The target was a PsbP C-terminal domain-containing protein from Flavobacterium. Its binding site spanned a face of β-sheet, the neighbouring loops and one side of a helix. The starting design was an 88-residue minibinder that approached this site with three strands and its first helix.

Target sequence: MKKIALFLLFTSSFALLSFQQDTIVDFLHTGTILKFEDHNFHLAWSSHPNTTYYKQEYLRTSDNKFETYQKMLIVEAVQSDILVEQASNMKLNELEKLKKDNPLVQTNIEKANNQDEKVISFMLSGGHNVLEWNIYRYQQQKNDRGTFLVLYAYSYRNYFTKKEDIVKFLEYVKANNSKITNLVNSAAVPKIKVD

Starting binder sequence: MLTAEEREEYREKLLEFVEEFLESFPEFDQVFFSFRSLGASLELEFMLKDEDTGEYYFTNMFVDKDTSFEEIKERLEEFVEEVLEEEE

Co-folded model of the target and the binder:
Amino acid sequence: MKKIALFLLFTSSFALLSFQQDTIVDFLHTGTILKFEDHNFHLAWSSHPNTTYYKQEYLRTSDNKFETYQKMLIVEAVQSDILVEQASNMKLNELEKLKKDNPLVQTNIEKANNQDEKVISFMLSGGHNVLEWNIYRYQQQKNDRGTFLVLYAYSYRNYFTKKEDIVKFLEYVKANNSKITNLVNSAAVPKIKVD
Amino acid sequence: MLTAEEREEYREKLLEFVEEFLESFPEFDQVFFSFRSLGASLELEFMLKDEDTGEYYFTNMFVDKDTSFEEIKERLEEFVEEVLEEEE
Repeated sequence: MKKIALFLLFTSSFALLSFQQDTIVDFLHTGTILKFEDHNFHLAWSSHPNTTYYKQEYLRTSDNKFETYQKMLIVEAVQSDILVEQASNMKLNELEKLKKDNPLVQTNIEKANNQDEKVISFMLSGGHNVLEWNIYRYQQQKNDRGTFLVLYAYSYRNYFTKKEDIVKFLEYVKANNSKITNLVNSAAVPKIKVD
Repeated sequence: MLTAEEREEYREKLLEFVEEFLESFPEFDQVFFSFRSLGASLELEFMLKDEDTGEYYFTNMFVDKDTSFEEIKERLEEFVEEVLEEEE
């Protein structure tokens, strides 16, 4: 389907089109760089698949491959009247169901600095080689297009081939949980704008 | 593990799947869908709104990039059927 979009662009059939490059669209107008943990995270992928939903993913320049990255920031927005508590509880409920089939799933409700927000954290494993620790911060934003549920998230992952790698991951999470949770809570979440 | 190009291709296939799926369940509207690569696994997320009741429903599932959309359809149908039974 990406080929259909490229096909439509090629119907203009001029040499100028040969100089266009695919660019990552900043649908939410966050700017292409978010700062977190004394690092710059650059917009690396975005999606706006329907009229209500946006997802943007940001990676550090030194760690910018989707196959091997260890840290990611995520901003999602959905135009909806869903409540922050409702959305966060739905995510927690689905994570709880996964514990049966995914033994590393652990979930926590974290203290949010803002009483109108919800912060949750959880660990996941994927396939036979990925462990991931996530901190999700949910808030509501309003702008001239309406009400949005906004997710600001930090993901830390490790790729493992042996048990020692799992131990390193768990030690990192234990050592960094409080600091990173506080950074997510205190982060300047971008004020989103949509066209 | 998906590359940037494979992520775009998967997003497009998932969009087509969701649009086709909802033709069979006209009482639901798509609020969002997303996916995330977790090594060999993908986490899929779906949020639907029942237009008759105004209620929101959310589910996620873990699949492989080679899991057929027919299998994904069966799992999402199970979820939707469970939701419809609870609404009675």

None of these binders was made or assayed, and all structures and binding outcomes are computed predictions. Each round introduced mutations into the parent, the best binder up to that point.

## Round 1

Changing G to N at position 39 gave much lower predicted affinity. The loop glycine had only grazed target N129 and V130, and the variant could not be placed reliably on the target. The loop may have needed glycine's small size or backbone freedom. The parent was retained.

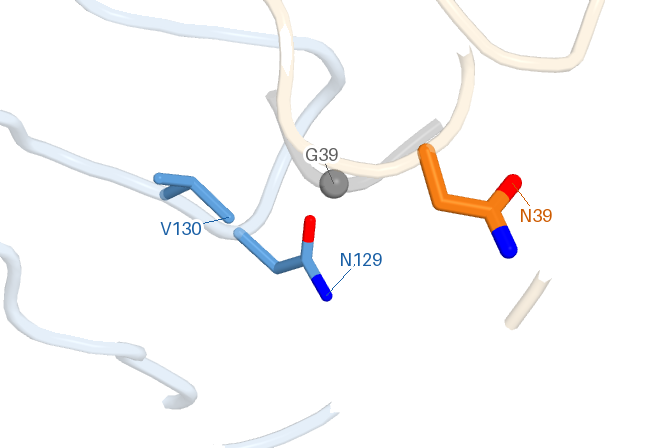
G to N at position 39, overlaid on the parent's pose near target N129 and V130, with the old side chain gray, the new one orange and target residues blue. Dashes in these pictures mark polar contacts in a single prediction; a bond that most other predictions lack is treated as absent in the text.

## Round 2

With R to N at position 36, predicted affinity was far lower, and the mutation was discarded. This first-strand arginine had formed a salt bridge with target E132, despite lying near the positive R157. No dependable pose emerged for the short, neutral asparagine, suggesting that the bridge outweighed the repulsion.

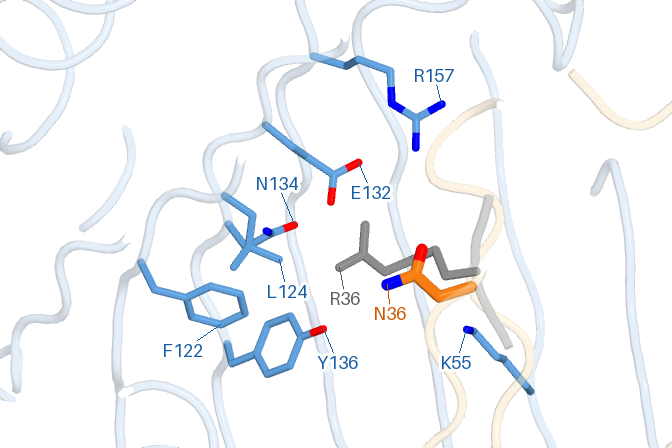
R to N at position 36, with target residues including E132, N134, Y136 and R157.

## Round 3

F to Y at position 35 lowered predicted affinity sharply and was rejected. Both rings packed against target W45, but the first strand lost backbone hydrogen bonds from position 35 to target K55 and from V31 to target T52. The added hydroxyl may have displaced the strand, and new packing elsewhere did not compensate.

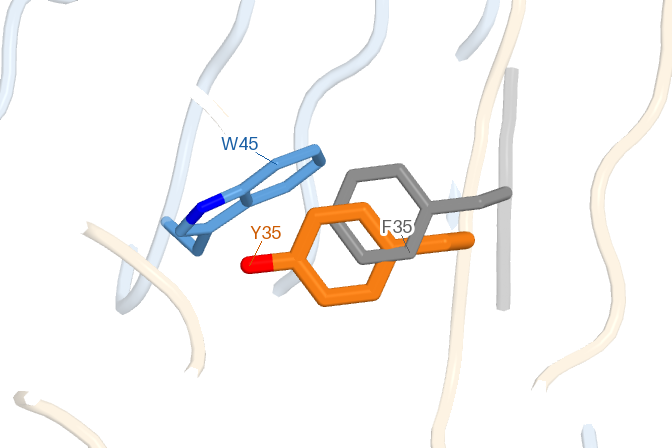
F to Y at position 35, beside target W45.

## Round 4

This round combined R to H at position 7, S to N at position 34, L to D at position 38 and F to E at position 58. Predicted affinity was much lower, and the parent stood.

No reliable pose was obtained. In the parent, helical R7 had paired with target E57, S34 had rested on target Y53, L38 on target E132, and F58 on target M90, K91 and E94. Two hydrophobic residues thus became acids beside target glutamates, a plausible penalty, although no single mutation could be blamed.

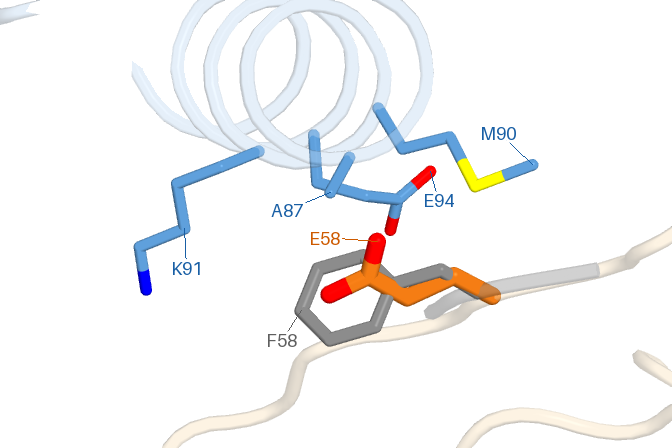
F to E at position 58, overlaid on the parent's pose near target A87, M90, K91 and E94.

## Round 5

Predicted affinity was essentially unchanged by R to K at position 11, so arginine stayed. Both side chains extended from the first helix and only brushed target W45 and S47, consistent with a conservative swap at the interface rim.

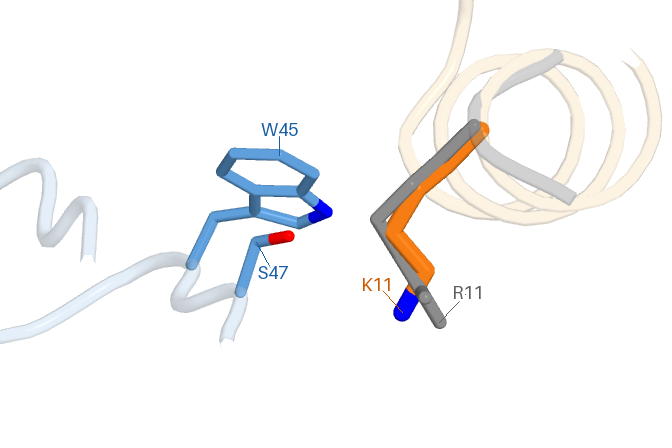
R to K at position 11, near target W45 and S47.

## Round 6

N to Q at position 60 gave higher predicted affinity, and this variant became the parent. The third-strand asparagine had offered only a backbone hydrogen bond to target E94. Glutamine kept it, packed against E94, and added hydrogen bonds to the E94 backbone and to target K91. Its extra methylene probably brought the amide within reach of the target helix.

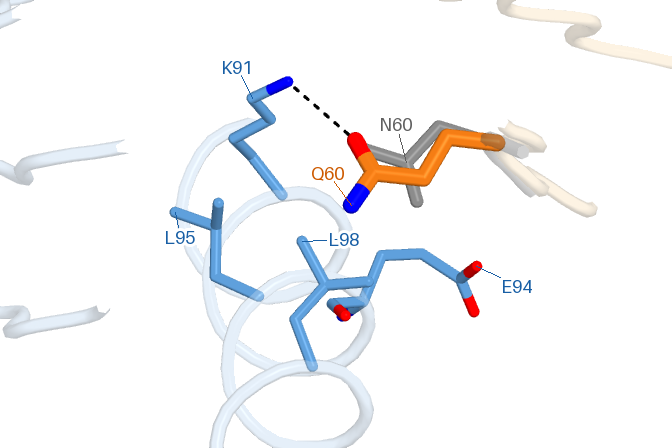
N to Q at position 60, with target K91, E94, L95 and L98.

## Round 7

Y to H at position 56 left predicted affinity about the same and was not adopted. The third-strand tyrosine had hydrogen-bonded to target S80 and D81 and packed against I82 and M90. Histidine kept the S80 bond and lay against D81 and I82, so a smaller polar ring appeared sufficient.

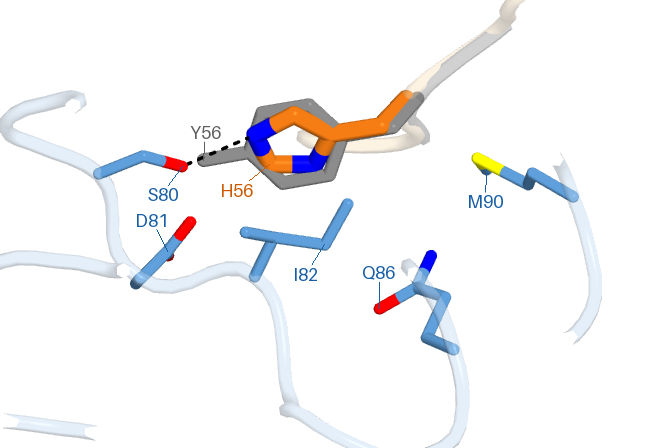
Y to H at position 56, with target S80, D81, I82, Q86 and M90.

## Round 8

After S to D at position 34, predicted affinity was lower, and serine was kept. Serine had simply rested against target Y53. Aspartate added a hydrogen bond to Y53 and a salt bridge to target K55, but also approached the negative E76. Repulsion and the cost of stripping water from a carboxylate may have outweighed the gains.

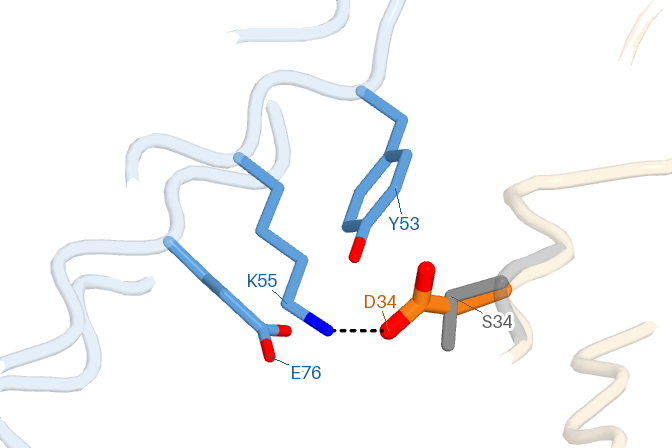
S to D at position 34, among target Y53, K55 and E76.

## Round 9

The mutations were E to N at position 8, F to M at position 32, Y to H at position 56 and F to L at position 58. Together they raised predicted affinity, and all four entered the new parent.

In the first helix, N8 hydrogen-bonded to target W45, which glutamate had only skimmed, and R11 gained packing against target P49. Binder M32 preserved contact with target Y53 and V78, and L58 with target M90, K91 and E94. H56 retained the bond to target S80. Histidine alone had made little difference, pointing to the other mutations or their combination, but the credit could not be divided.

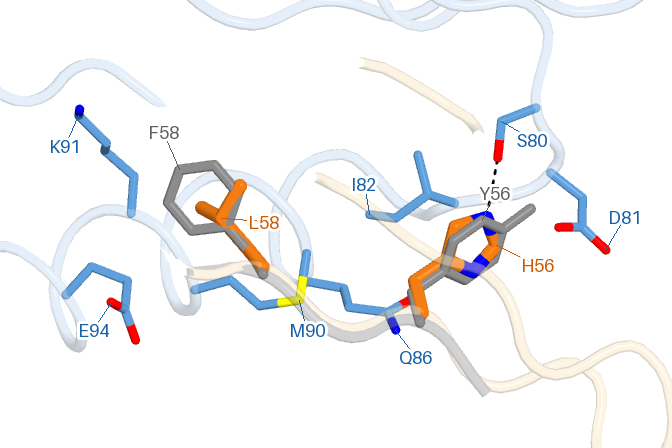
Y to H at position 56 and F to L at position 58, with target residues including S80, I82, M90 and E94.

## Round 10

R to V at position 7, S to V at position 34, R to Q at position 36 and Q to Y at position 60 together gave far lower predicted affinity and were dropped. The variant had no trustworthy pose. It removed the arginines that paired with target E57 and E132, as well as the amide that engaged target K91 and E94; any of these losses could have contributed.

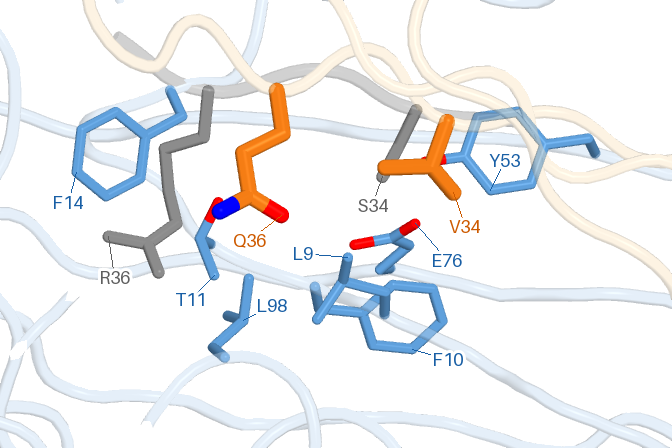
R to Q at position 36 and S to V at position 34, with target residues including F14, Y53, E76 and L98.

## Round 11

This variant carried M to W at position 1, S to M at position 34, A to N at position 40 and M to I at position 47. Its predicted affinity was much lower, so it went no further.

Binder W1 and I47 largely lost the methionines' packing against target E67 and I82, respectively, and loop residue N40 made only glancing contacts. M34 extended to target K55, while binder Q30 lost its hold on target N50. Weaker packing or crowding at position 34 could have been responsible.

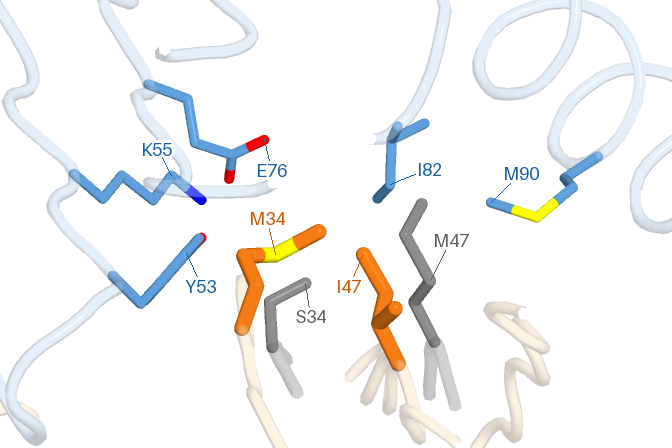
S to M at position 34 and M to I at position 47, with target Y53, K55, E76, I82 and M90.

## Round 12

F to L at position 62 had little effect on predicted affinity, and phenylalanine remained. The third-strand ring had packed against target L98 and L124, whereas leucine only skimmed L98, N102 and S125. New contacts from binder Q60 to target L98 and from binder R36 to target Y136 may have offset the loss.

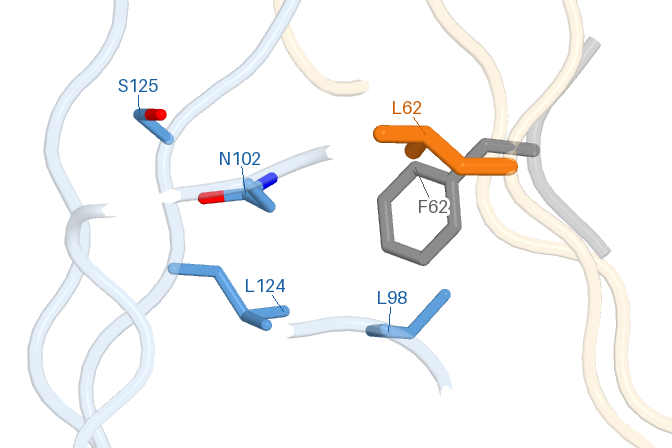
F to L at position 62, with target L98, N102, L124 and S125.

## Round 13

Predicted affinity fell steeply with R to P at position 11, F to W at position 35, G to V at position 39 and E to K at position 45, and none was kept.

The binder adopted a different pose. Position 35 moved from target W45 to E94, V39 met target Y53 and V78, and P11 had no stable contact. Position 45 exchanged its salt bridge with target K91 for one with E57, close to the positive K55. Charge reversal, a helical proline and added bulk could each have disfavored the original arrangement.

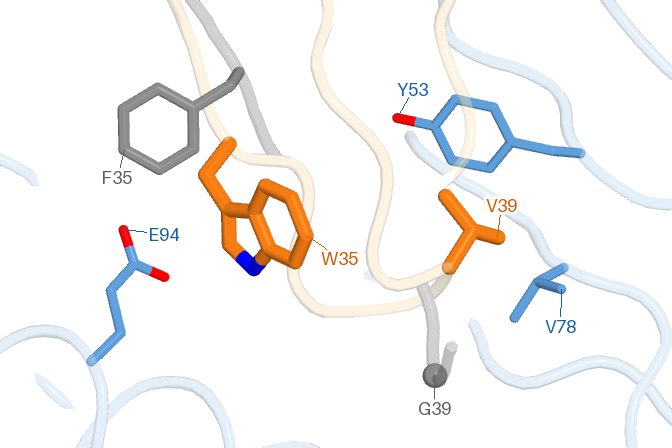
F to W at position 35 and G to V at position 39, with the old binder overlaid on the new pose near target Y53, V78 and E94.

## Round 14

L to T at position 38 resulted in lower predicted affinity and was set aside. At this first-strand position, threonine preserved packing against target G126 and the backbone hydrogen bond with G127, but no longer packed against E132. Leucine's longer nonpolar side chain probably filled the space better, even though binder R36 gained hydrogen bonds in the variant.

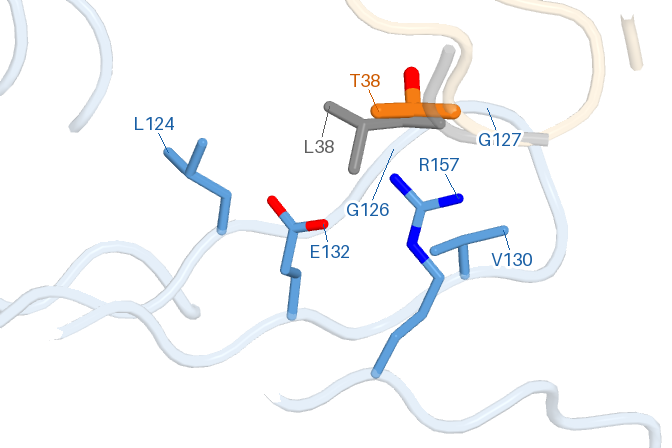
L to T at position 38, with target residues including G126, G127 and E132.

## Round 15

R to L at position 11, Q to N at position 30, F to L at position 33 and E to R at position 55 left predicted affinity roughly level, and the parent was unchanged. Binder position 11 shifted from target S47 and P49 to W45, N30 still hydrogen-bonded to target N50, and L33 loosened its contact with P49. Position 55 hardly engaged the target in either form. These positions seemed tolerant, though opposing effects could have cancelled.

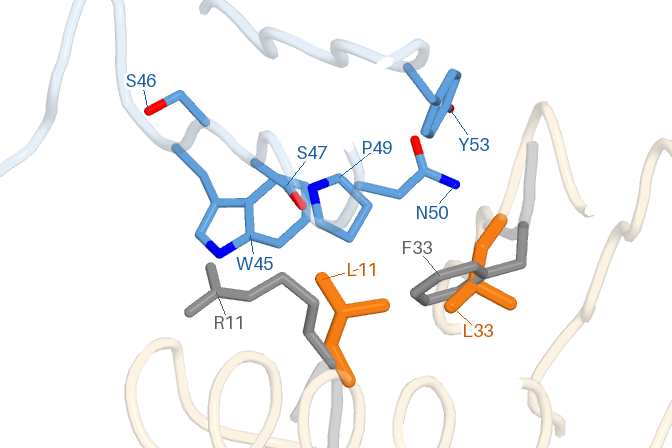
R to L at position 11 and F to L at position 33, with target residues including W45, S47, P49 and Y53.

## Round 16

The mutations were N to E at position 8, M to F at position 32, F to L at position 35 and H to Y at position 56. Predicted affinity was far lower, and the variant was rejected.

Three mutations restored starting residues, with E8 giving up the hydrogen bond to target W45 while F32 and Y56 regained their earlier contacts. The new residue, L35, lost both the W45 packing and the backbone bond to target K55. Given round 3, it was a likely contributor, but its effect was not isolated.

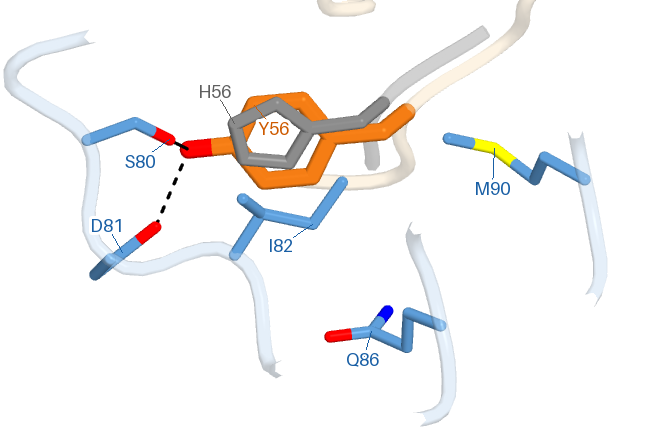
H to Y at position 56, with target S80, D81, I82, Q86 and M90.

## Final design and target preferences

The best design came from round 9 and had much higher predicted affinity than the start, with a confidently modelled interface. It carried N8, M32, H56, L58 and Q60.

Final binder sequence: MLTAEERNEYREKLLEFVEEFLESFPEFDQVMFSFRSLGASLELEFMLKDEDTGEHYLTQMFVDKDTSFEEIKERLEEFVEEVLEEEE

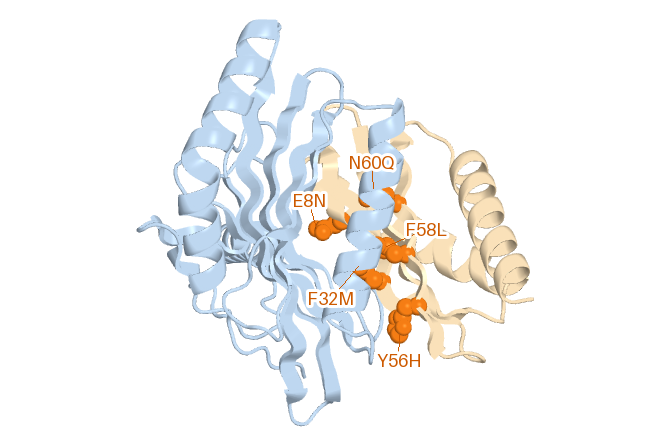
The final complex, with the target pale blue, the binder pale orange and side chains that differ from the start as orange spheres.

The predictions favored a first strand held by backbone hydrogen bonds to target T52, K55, G127 and R157. Along it, they preferred a small neutral residue at position 34, phenylalanine at 35 against target W45, arginine at 36 opposite target E132, and leucine at 38, followed by glycine at 39.

Against the target helix, they favored glutamine at position 60 for hydrogen bonding and accepted leucine or phenylalanine at 58. The best model also paired binder E43 and E45 with target K91, and binder R7 with target E57, although these residues were never varied alone. Position 56 accepted either polar ring tried, and positions 11 and 62 tolerated conservative swaps.

The clearest changes to avoid were an acid at position 34, a hydroxyl on the ring at 35, shorter polar residues at 36 or 38, and asparagine in place of glycine at 39.